The surface that the binder covered on its target, a nucleotidyltransferase from Bacteroidota, ran from a helix rich in aromatic and aliphatic side chains, across a strand bearing two acidic residues, to a loop and the helices flanking it.

The target sequence was: MELVERNRDQLIELCVNHKVGQLYIFGSALTNQFNESSDMDFLVQFGRIDLLEYFDNYMDFKEQLETLFGRSVDLIENQAIKNPIFRRVIDREKQLIYERKSA

The 78-residue helical minibinder began as: QNSFERIKEFIRTAKKYGSPEQLEVYDRIERKVEKEEKKFEEEDDERELKIVKILLLAALLAAFDGDVDKALEILEGI

Predicted starting complex, target first:
């Protein structure tokens, strides 16, 4: 969470520029085992994005998160988690770090 | 680093959290991506590449929604 707070302004800019509706963090970044070599795990819900732009938007967002935090990032779209065990675990442990405000 | 490599990385990440049915579709999509990547290296036809990429992305999005039959139908059309 300190890593997120230190980069809060840039994170918000990335989320706005990539049409993020909600962004959550989960996994080792929320534990005392997190260190300089740990990956970061994000769960994303995008807003409306054209199909032709979706993939590039997703991958660019992932790559810019990796640049921002200086480490490998797993970026998972919320709807892609269909394994019921992982769905339950991730929904329980995840923490919201960005939410788009309604206009 | 080309769009095929980005698609393969996306699939590898998605496979970590998918259901067994999604994993089967992801494996098929991944094999199709590798086949098309090899063809692209031989021909370098950018227009055909764009069409195949769009269809691969459509199949992936259907798989994300859990519509395995739709994903396979799209994939067979490639």
């Amino acid at each position: 969470m300190e890593l997120v707070e230190r980069n809060r302004d840039q994170l918000i800019e990335l989320c706005v520029n990539h049409k993020v509706g909600q962004l959550y963090i989960f996994g080792s970044a929320l534990t005392n085992q997190f260190n300089e070599s740990s990956d970061m795990d994000f769960l994303v819900q995008f807003g409306r994005i054209d199909l032709l732009e979706y993939f590039d938007n997703y991958m660019d967002f992932k790559e810019q998160l990796e640049t921002l935090f200086g480490r490998s990032v797993d970026l998972i779209e919320n709807q892609a988690i269909k394994n019921p065990i992982f769905r339950r675990v991730i929904d329980r442990e995840k923490q919201l770090i960005y939410e788009r405000k309604s206009a | 680093q080309n769009s095929f490599e980005r698609i393969k990385e996306f699939i590898r990440t998605a496979k970590k959290y998918g259901s067994p049915e999604q994993l089967e579709v992801y494996d098929r999509i991944e094999r199709k991506v590798e086949k098309e990547e090899k063809k692209f290296e031989e021909e370098d036809d950018e227009r055909e590449l764009k069409i195949v990429k769009i269809l691969l992305l459509a199949a992936l999005l259907a798989a994300f929604d859990g519509d395995v039959d739709k994903a396979l139908e799209i994939l067979e059309g490639i």

Every structure and outcome here was computed, and none was measured at the bench. Each mutant was built on and compared with the reference, the best design up to that point. All mutations were in the binder.

The first mutant carried Phe10→Met in helix 1, where the ring had rested against the target's Phe55, Tyr58 and Met59. It was predicted to boost binding and became the reference. Methionine kept the same partners, while binder Leu57 gained target Leu51 and Tyr54. A flexible, nonpolar chain may have settled into this patch more easily than a rigid ring.

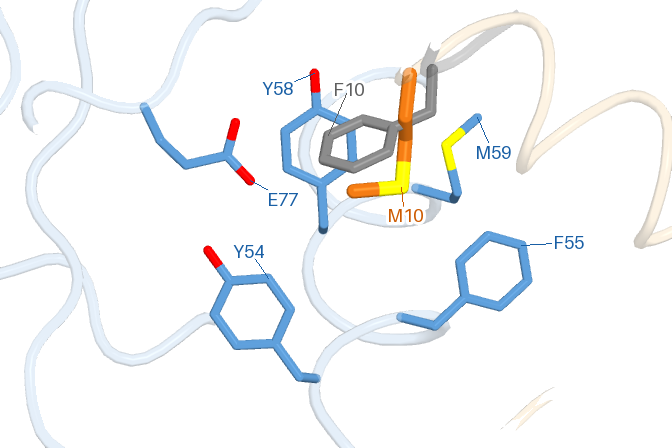
Phe10→Met is shown with the old side chain in gray, the new one in orange, and target residues including Phe55, Tyr58 and Met59 in blue. Here and below, any dashes link polar atoms that lie close in one sampled model; the text goes by what most predictions agree on, which may be fewer bonds.

Leu57→Val/Ala58→Phe altered helix 3, where the leucine had touched target Leu51, Tyr54 and Phe55, and the alanine had only grazed Leu51. Predicted binding was boosted, and both mutations were kept. Val57 retained only target Phe55, while Phe58 lay against target Leu51. The ring plausibly covered hydrophobic surface beyond alanine's reach, though neither mutation was tested alone.

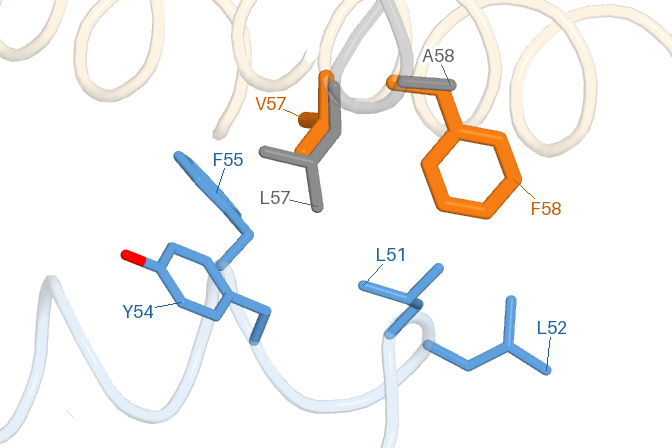
Leu57→Val/Ala58→Phe appears beside target Leu51, Leu52, Tyr54 and Phe55.

Ile74→Thr changed a helix 4 residue with no lasting target contact. This mutant was predicted to diminish binding and was dropped. Threonine stayed off the interface too, so the contacts did not explain the loss. Perhaps a smaller, polar side chain loosened the binder's own packing.

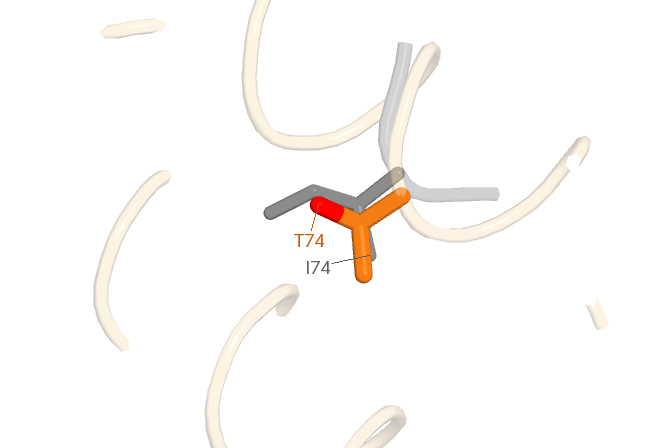
Ile74→Thr is shown with no target residue near enough to draw.

In Glu9→Asn/Phe58→His, the glutamate had formed a salt bridge with target Lys62 while lying near the like-charged Glu66, and the phenylalanine had covered target Leu51. The prediction was diminished binding, so the reference stood. Asn9 made no stable contact, while His58 still met target Leu51. Either the missing salt bridge or a more polar ring against leucine could have been responsible.

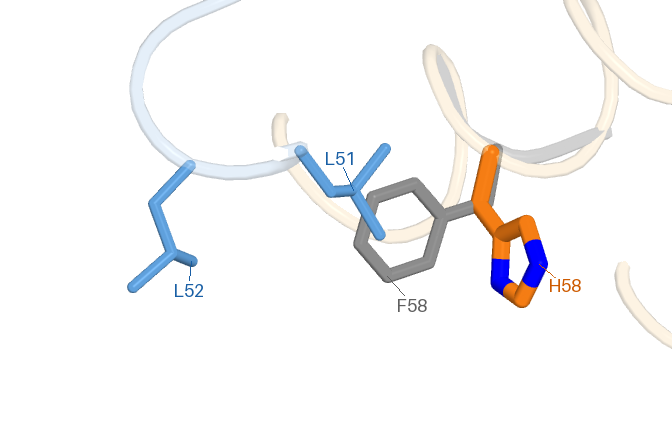
Phe58→His is drawn with target Leu51 and Leu52.

Thr13→Glu/Asp65→Tyr replaced a threonine lying against target Ile76 and an aspartate skimming target Gln79 and Lys82. Binding was predicted to diminish sharply, and the pair was discarded. The binder could not be placed reliably, leaving its contacts unknown. A new negative charge near target Asp74 was one possible cause, and tyrosine's bulk another.

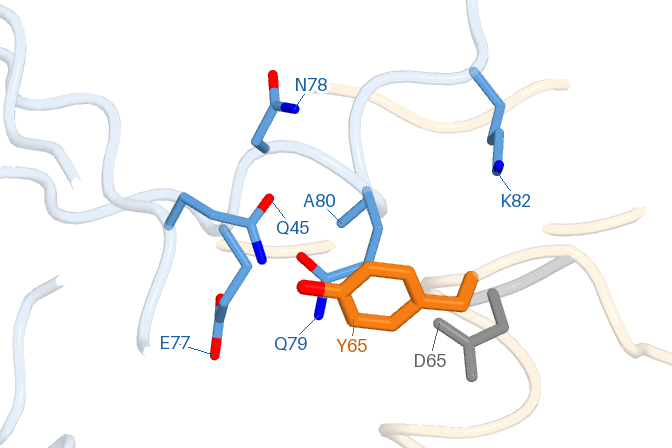
Asp65→Tyr is overlaid on the earlier design's pose, near target Gln79, Ala80 and Lys82.

Ser3→Ile/Met10→Phe changed a serine that brushed target Phe55 and a methionine that touched both Phe55 and Tyr58. It greatly diminished predicted binding and was set aside. Both new side chains leaned on target Phe55, but farther away the binder lost backbone hydrogen bonds to target Ala80 and Asn83. The restored ring may have shifted the binder, consistent with the first mutant, although Ile3 could have contributed.

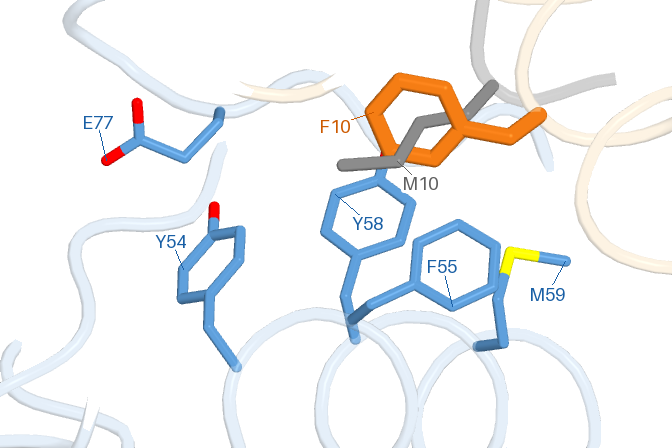
Met10→Phe is seen among target Phe55, Tyr58 and Met59.

Phe58→Tyr/Leu61→Glu involved the residues resting on target Leu51 and Tyr54, respectively. Computed binding diminished steeply, and the reference stayed. No dependable arrangement of the complex emerged. Burying a carboxylate on this hydrophobic face would probably have been costly, but the added hydroxyl could not be ruled out.

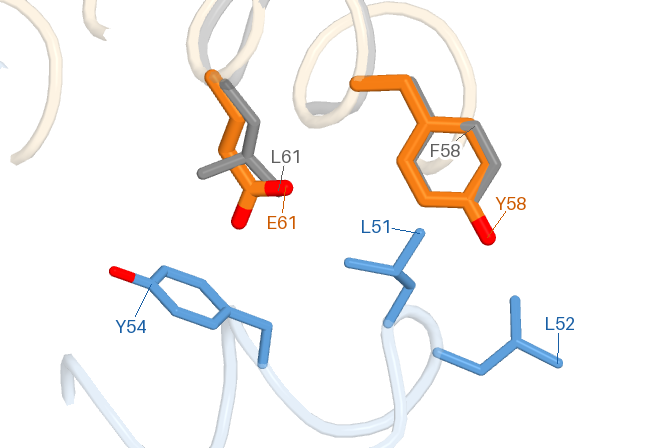
Phe58→Tyr/Leu61→Glu is superimposed on the earlier design's pose, beside target Leu51, Leu52 and Tyr54.

Arg6→Phe exchanged a side chain that had stretched across target Phe55 and Met59 and paired with Glu63. This single mutation was predicted to diminish binding greatly and was not kept. Phenylalanine preserved the nonpolar contacts but could not form the salt bridge, suggesting that arginine's charged tip mattered at this acidic edge.

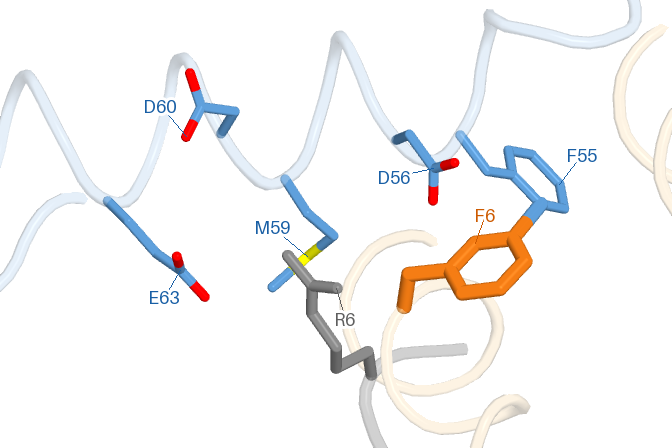
Arg6→Phe is shown with target Phe55, Asp56, Met59, Asp60 and Glu63.

With Ala14→His/Ile54→Leu, the old alanine had scarcely reached target Ile76, and the isoleucine had touched target Leu52. A predicted boost in binding made this the reference. Leu54 kept the same partner, while His14 nestled against target Tyr58 and Ile76 and hydrogen bonded to Glu77. Histidine seemed to fill a partly polar gap, though its share of the gain was not isolated.

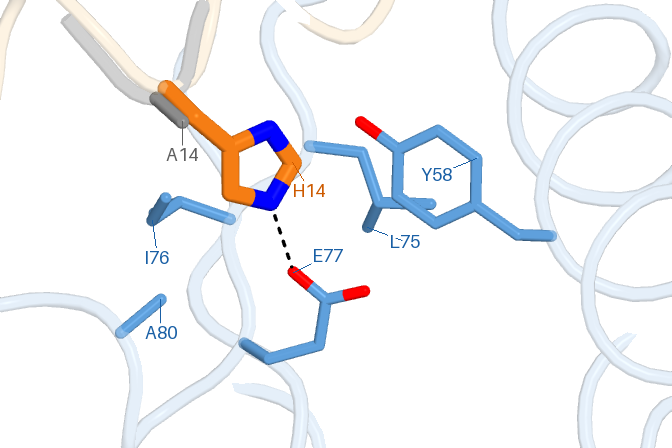
Ala14→His appears among target Tyr58, Ile76 and Glu77.

Arg6→Lys/Ser19→Tyr/Phe58→Arg/Phe64→Tyr spanned the interface. On the target, the old residues had engaged, in order, Glu63 with Phe55 and Met59; Lys82; Leu51; and Glu77 with Ala80. The combination was predicted to diminish binding and was abandoned. Tyr19 added target Pro84 and Tyr64 hydrogen bonded to target Glu77, but Lys6 switched its salt bridge to target Asp56, and Arg58 hardly met target Leu51. The lost hydrophobic cover and altered charge pairing may have outweighed the additions.

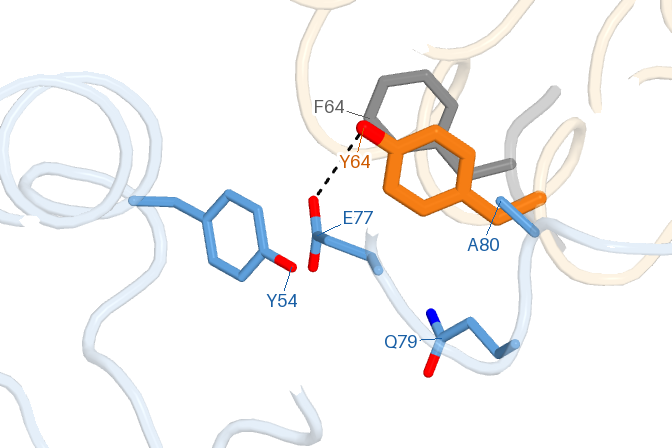
Phe64→Tyr is drawn beside target Glu77, Gln79 and Ala80.

Ser19→Asp/Leu54→Val changed a loop serine next to target Lys82 and the leucine on target Leu52. Modelled binding was strongly diminished, and neither mutation survived. Both new residues made only glancing contact, and binder Gln22 lost its hold on target Ala80 and Lys82. Aspartate formed no salt bridge with the nearby lysine and may have disturbed the loop, while valine was perhaps too short.

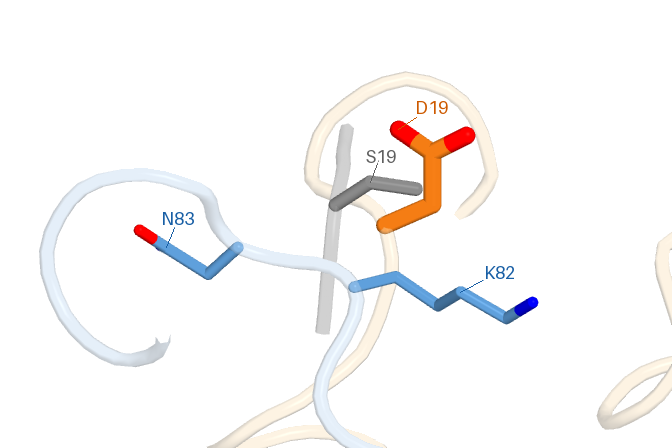
Ser19→Asp is seen near target Lys82 and Asn83.

His14→Arg replaced the ring that sat against target Tyr58 and Ile76 and bonded to Glu77. Binding was predicted to diminish severely, so histidine remained. Arginine made a salt bridge with target Glu77 and hydrogen bonds to Tyr58 and the Leu75 backbone, but left Ile76. A compact fit apparently counted for more here than extra polar links.

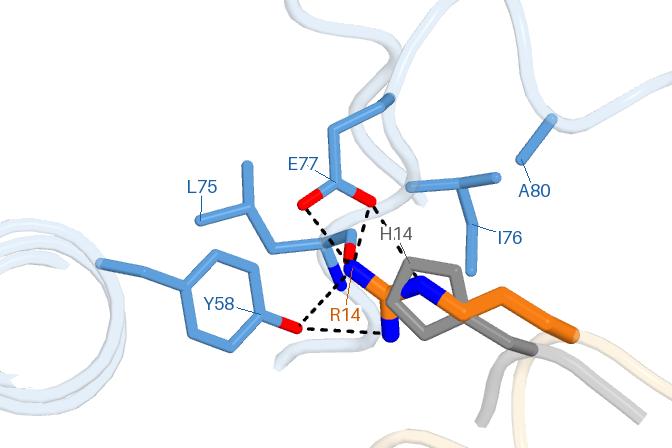
His14→Arg is shown among target Tyr58, Leu75, Ile76 and Glu77.

Gln1→Ser shortened the binder's first residue, which had lightly touched target Glu63. Predicted binding was essentially unchanged, and the reference was retained. Serine found no regular partner, suggesting that this terminus contributed little.

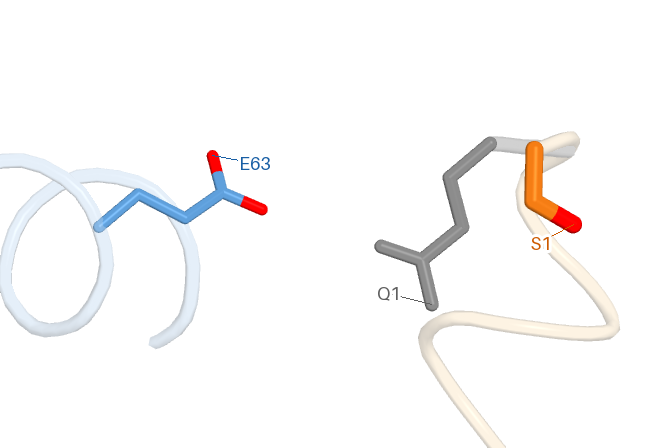
Gln1→Ser appears with target Glu63.

In Tyr17→Leu/Asp65→Ala, the tyrosine had lain among target Phe26, Ile76, Ile81, Phe86 and Ile90, its backbone bonded to those of Lys82 and Asn83. The aspartate had grazed target Gln79 and Lys82. Computed binding held about level, and the mutations were not adopted. Ala65 remained peripheral, while Leu17 lost target Phe26 and the backbone bonds but kept the other nonpolar partners. Filling that pocket may have mattered more than aromaticity, unless the two mutations offset each other.

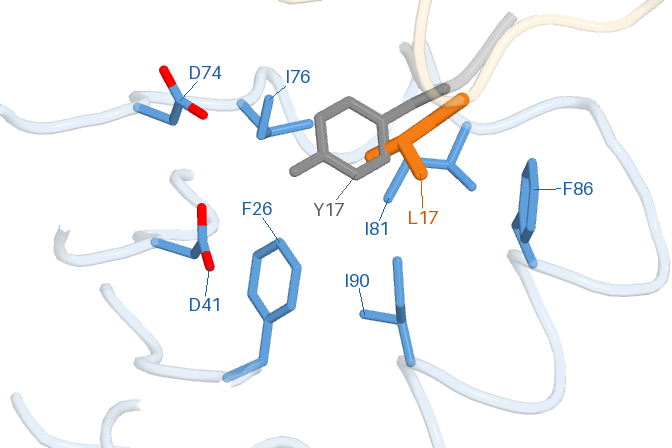
Tyr17→Leu is drawn with target Phe26, Ile76, Ile81, Phe86 and Ile90.

Thr13→Leu/Phe64→Ile replaced a threonine that by then touched target Asp74 and a ring lying on target Glu77 and Ala80. The pair was predicted to boost binding and was carried forward. Both kept their partners, with Leu13 adding target Lys62 and Ile64 adding target Gln79. Binder Lys16 traded its salt bridge with target Asp74 for contact with Phe86. The aliphatic side chains may have fitted better against the carbon stems of their polar neighbors.

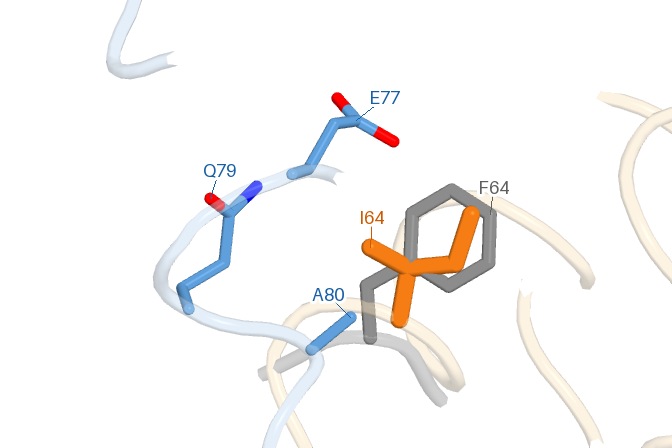
Phe64→Ile is seen against target Glu77, Gln79 and Ala80.

In Ser3→Val/Lys16→Arg/Glu42→Gly/Asp65→Asn, the serine and glutamate had lacked lasting contacts, the lysine had touched target Phe86, and the aspartate had hydrogen bonded to target Gln79. Together they boosted predicted binding, and all were kept. Arg16 and Asn65 preserved those interactions, Gly42 stayed off the interface, and Val3 brushed target Phe55, which binder Leu60 also reached. These small changes did not clearly explain the gain, though shedding negative charge might have suited a surface with several acidic residues.

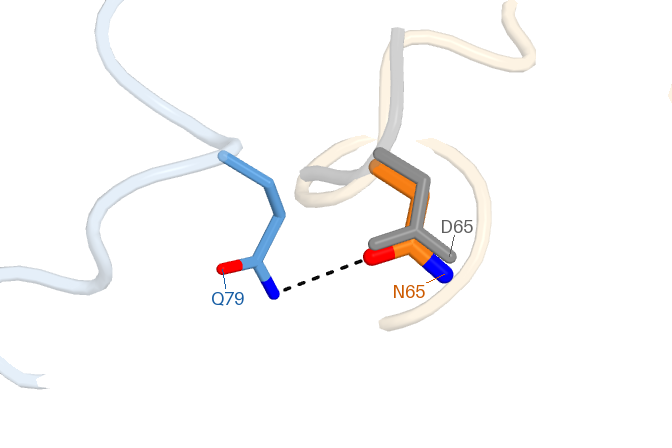
Asp65→Asn is shown beside target Gln79.

That mutant was the best overall, with predicted binding far above that of the starting design.

Its sequence was: QNVFERIKEMIRLHKRYGSPEQLEVYDRIERKVEKEEKKFEGEDDERELKIVKLLLVFALLAAINGDVDKALEILEGI

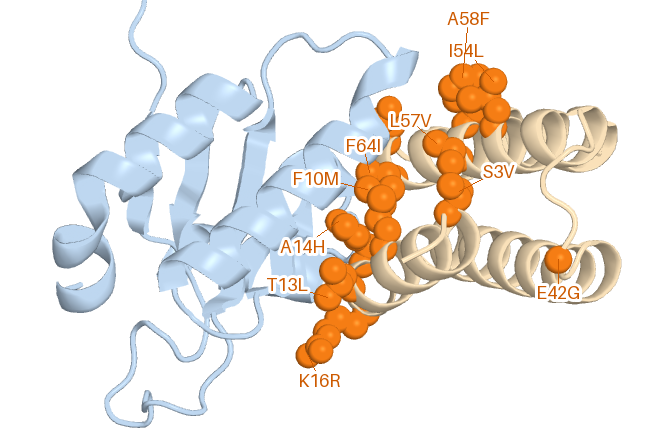
The whole final complex is shown with the target in pale blue, the binder in pale orange, and side chains that differ from the start as orange spheres.

What, then, did this target want? The predictions favored nonpolar cover from binder helices 1 and 3 over the target's Leu51, Leu52, Tyr54, Phe55, Tyr58 and Met59. On the binder, that meant flexible methionine at position 10, phenylalanine at 58, and aliphatic residues at 7, 57, 60 and 61. They also favored arginine at 6 to pair with target Glu63, compact histidine at 14 beside target Ile76 and Glu77, and a sizeable hydrophobic residue at 17 for the pocket around target Ile81 and Phe86. Aliphatic side chains at 13 and 64 were favored as a pair.

The predictions argued most directly against phenylalanine at binder position 6, arginine at 14 and threonine at 74. With less certainty, because the mutations came in groups, they also disfavored acidic residues at 13, 19 and 61, more polar side chains at 58, and a shorter one at 54. Several mutants gained contacts yet lost predicted binding, so a new contact seemed most useful when the surrounding fit was preserved.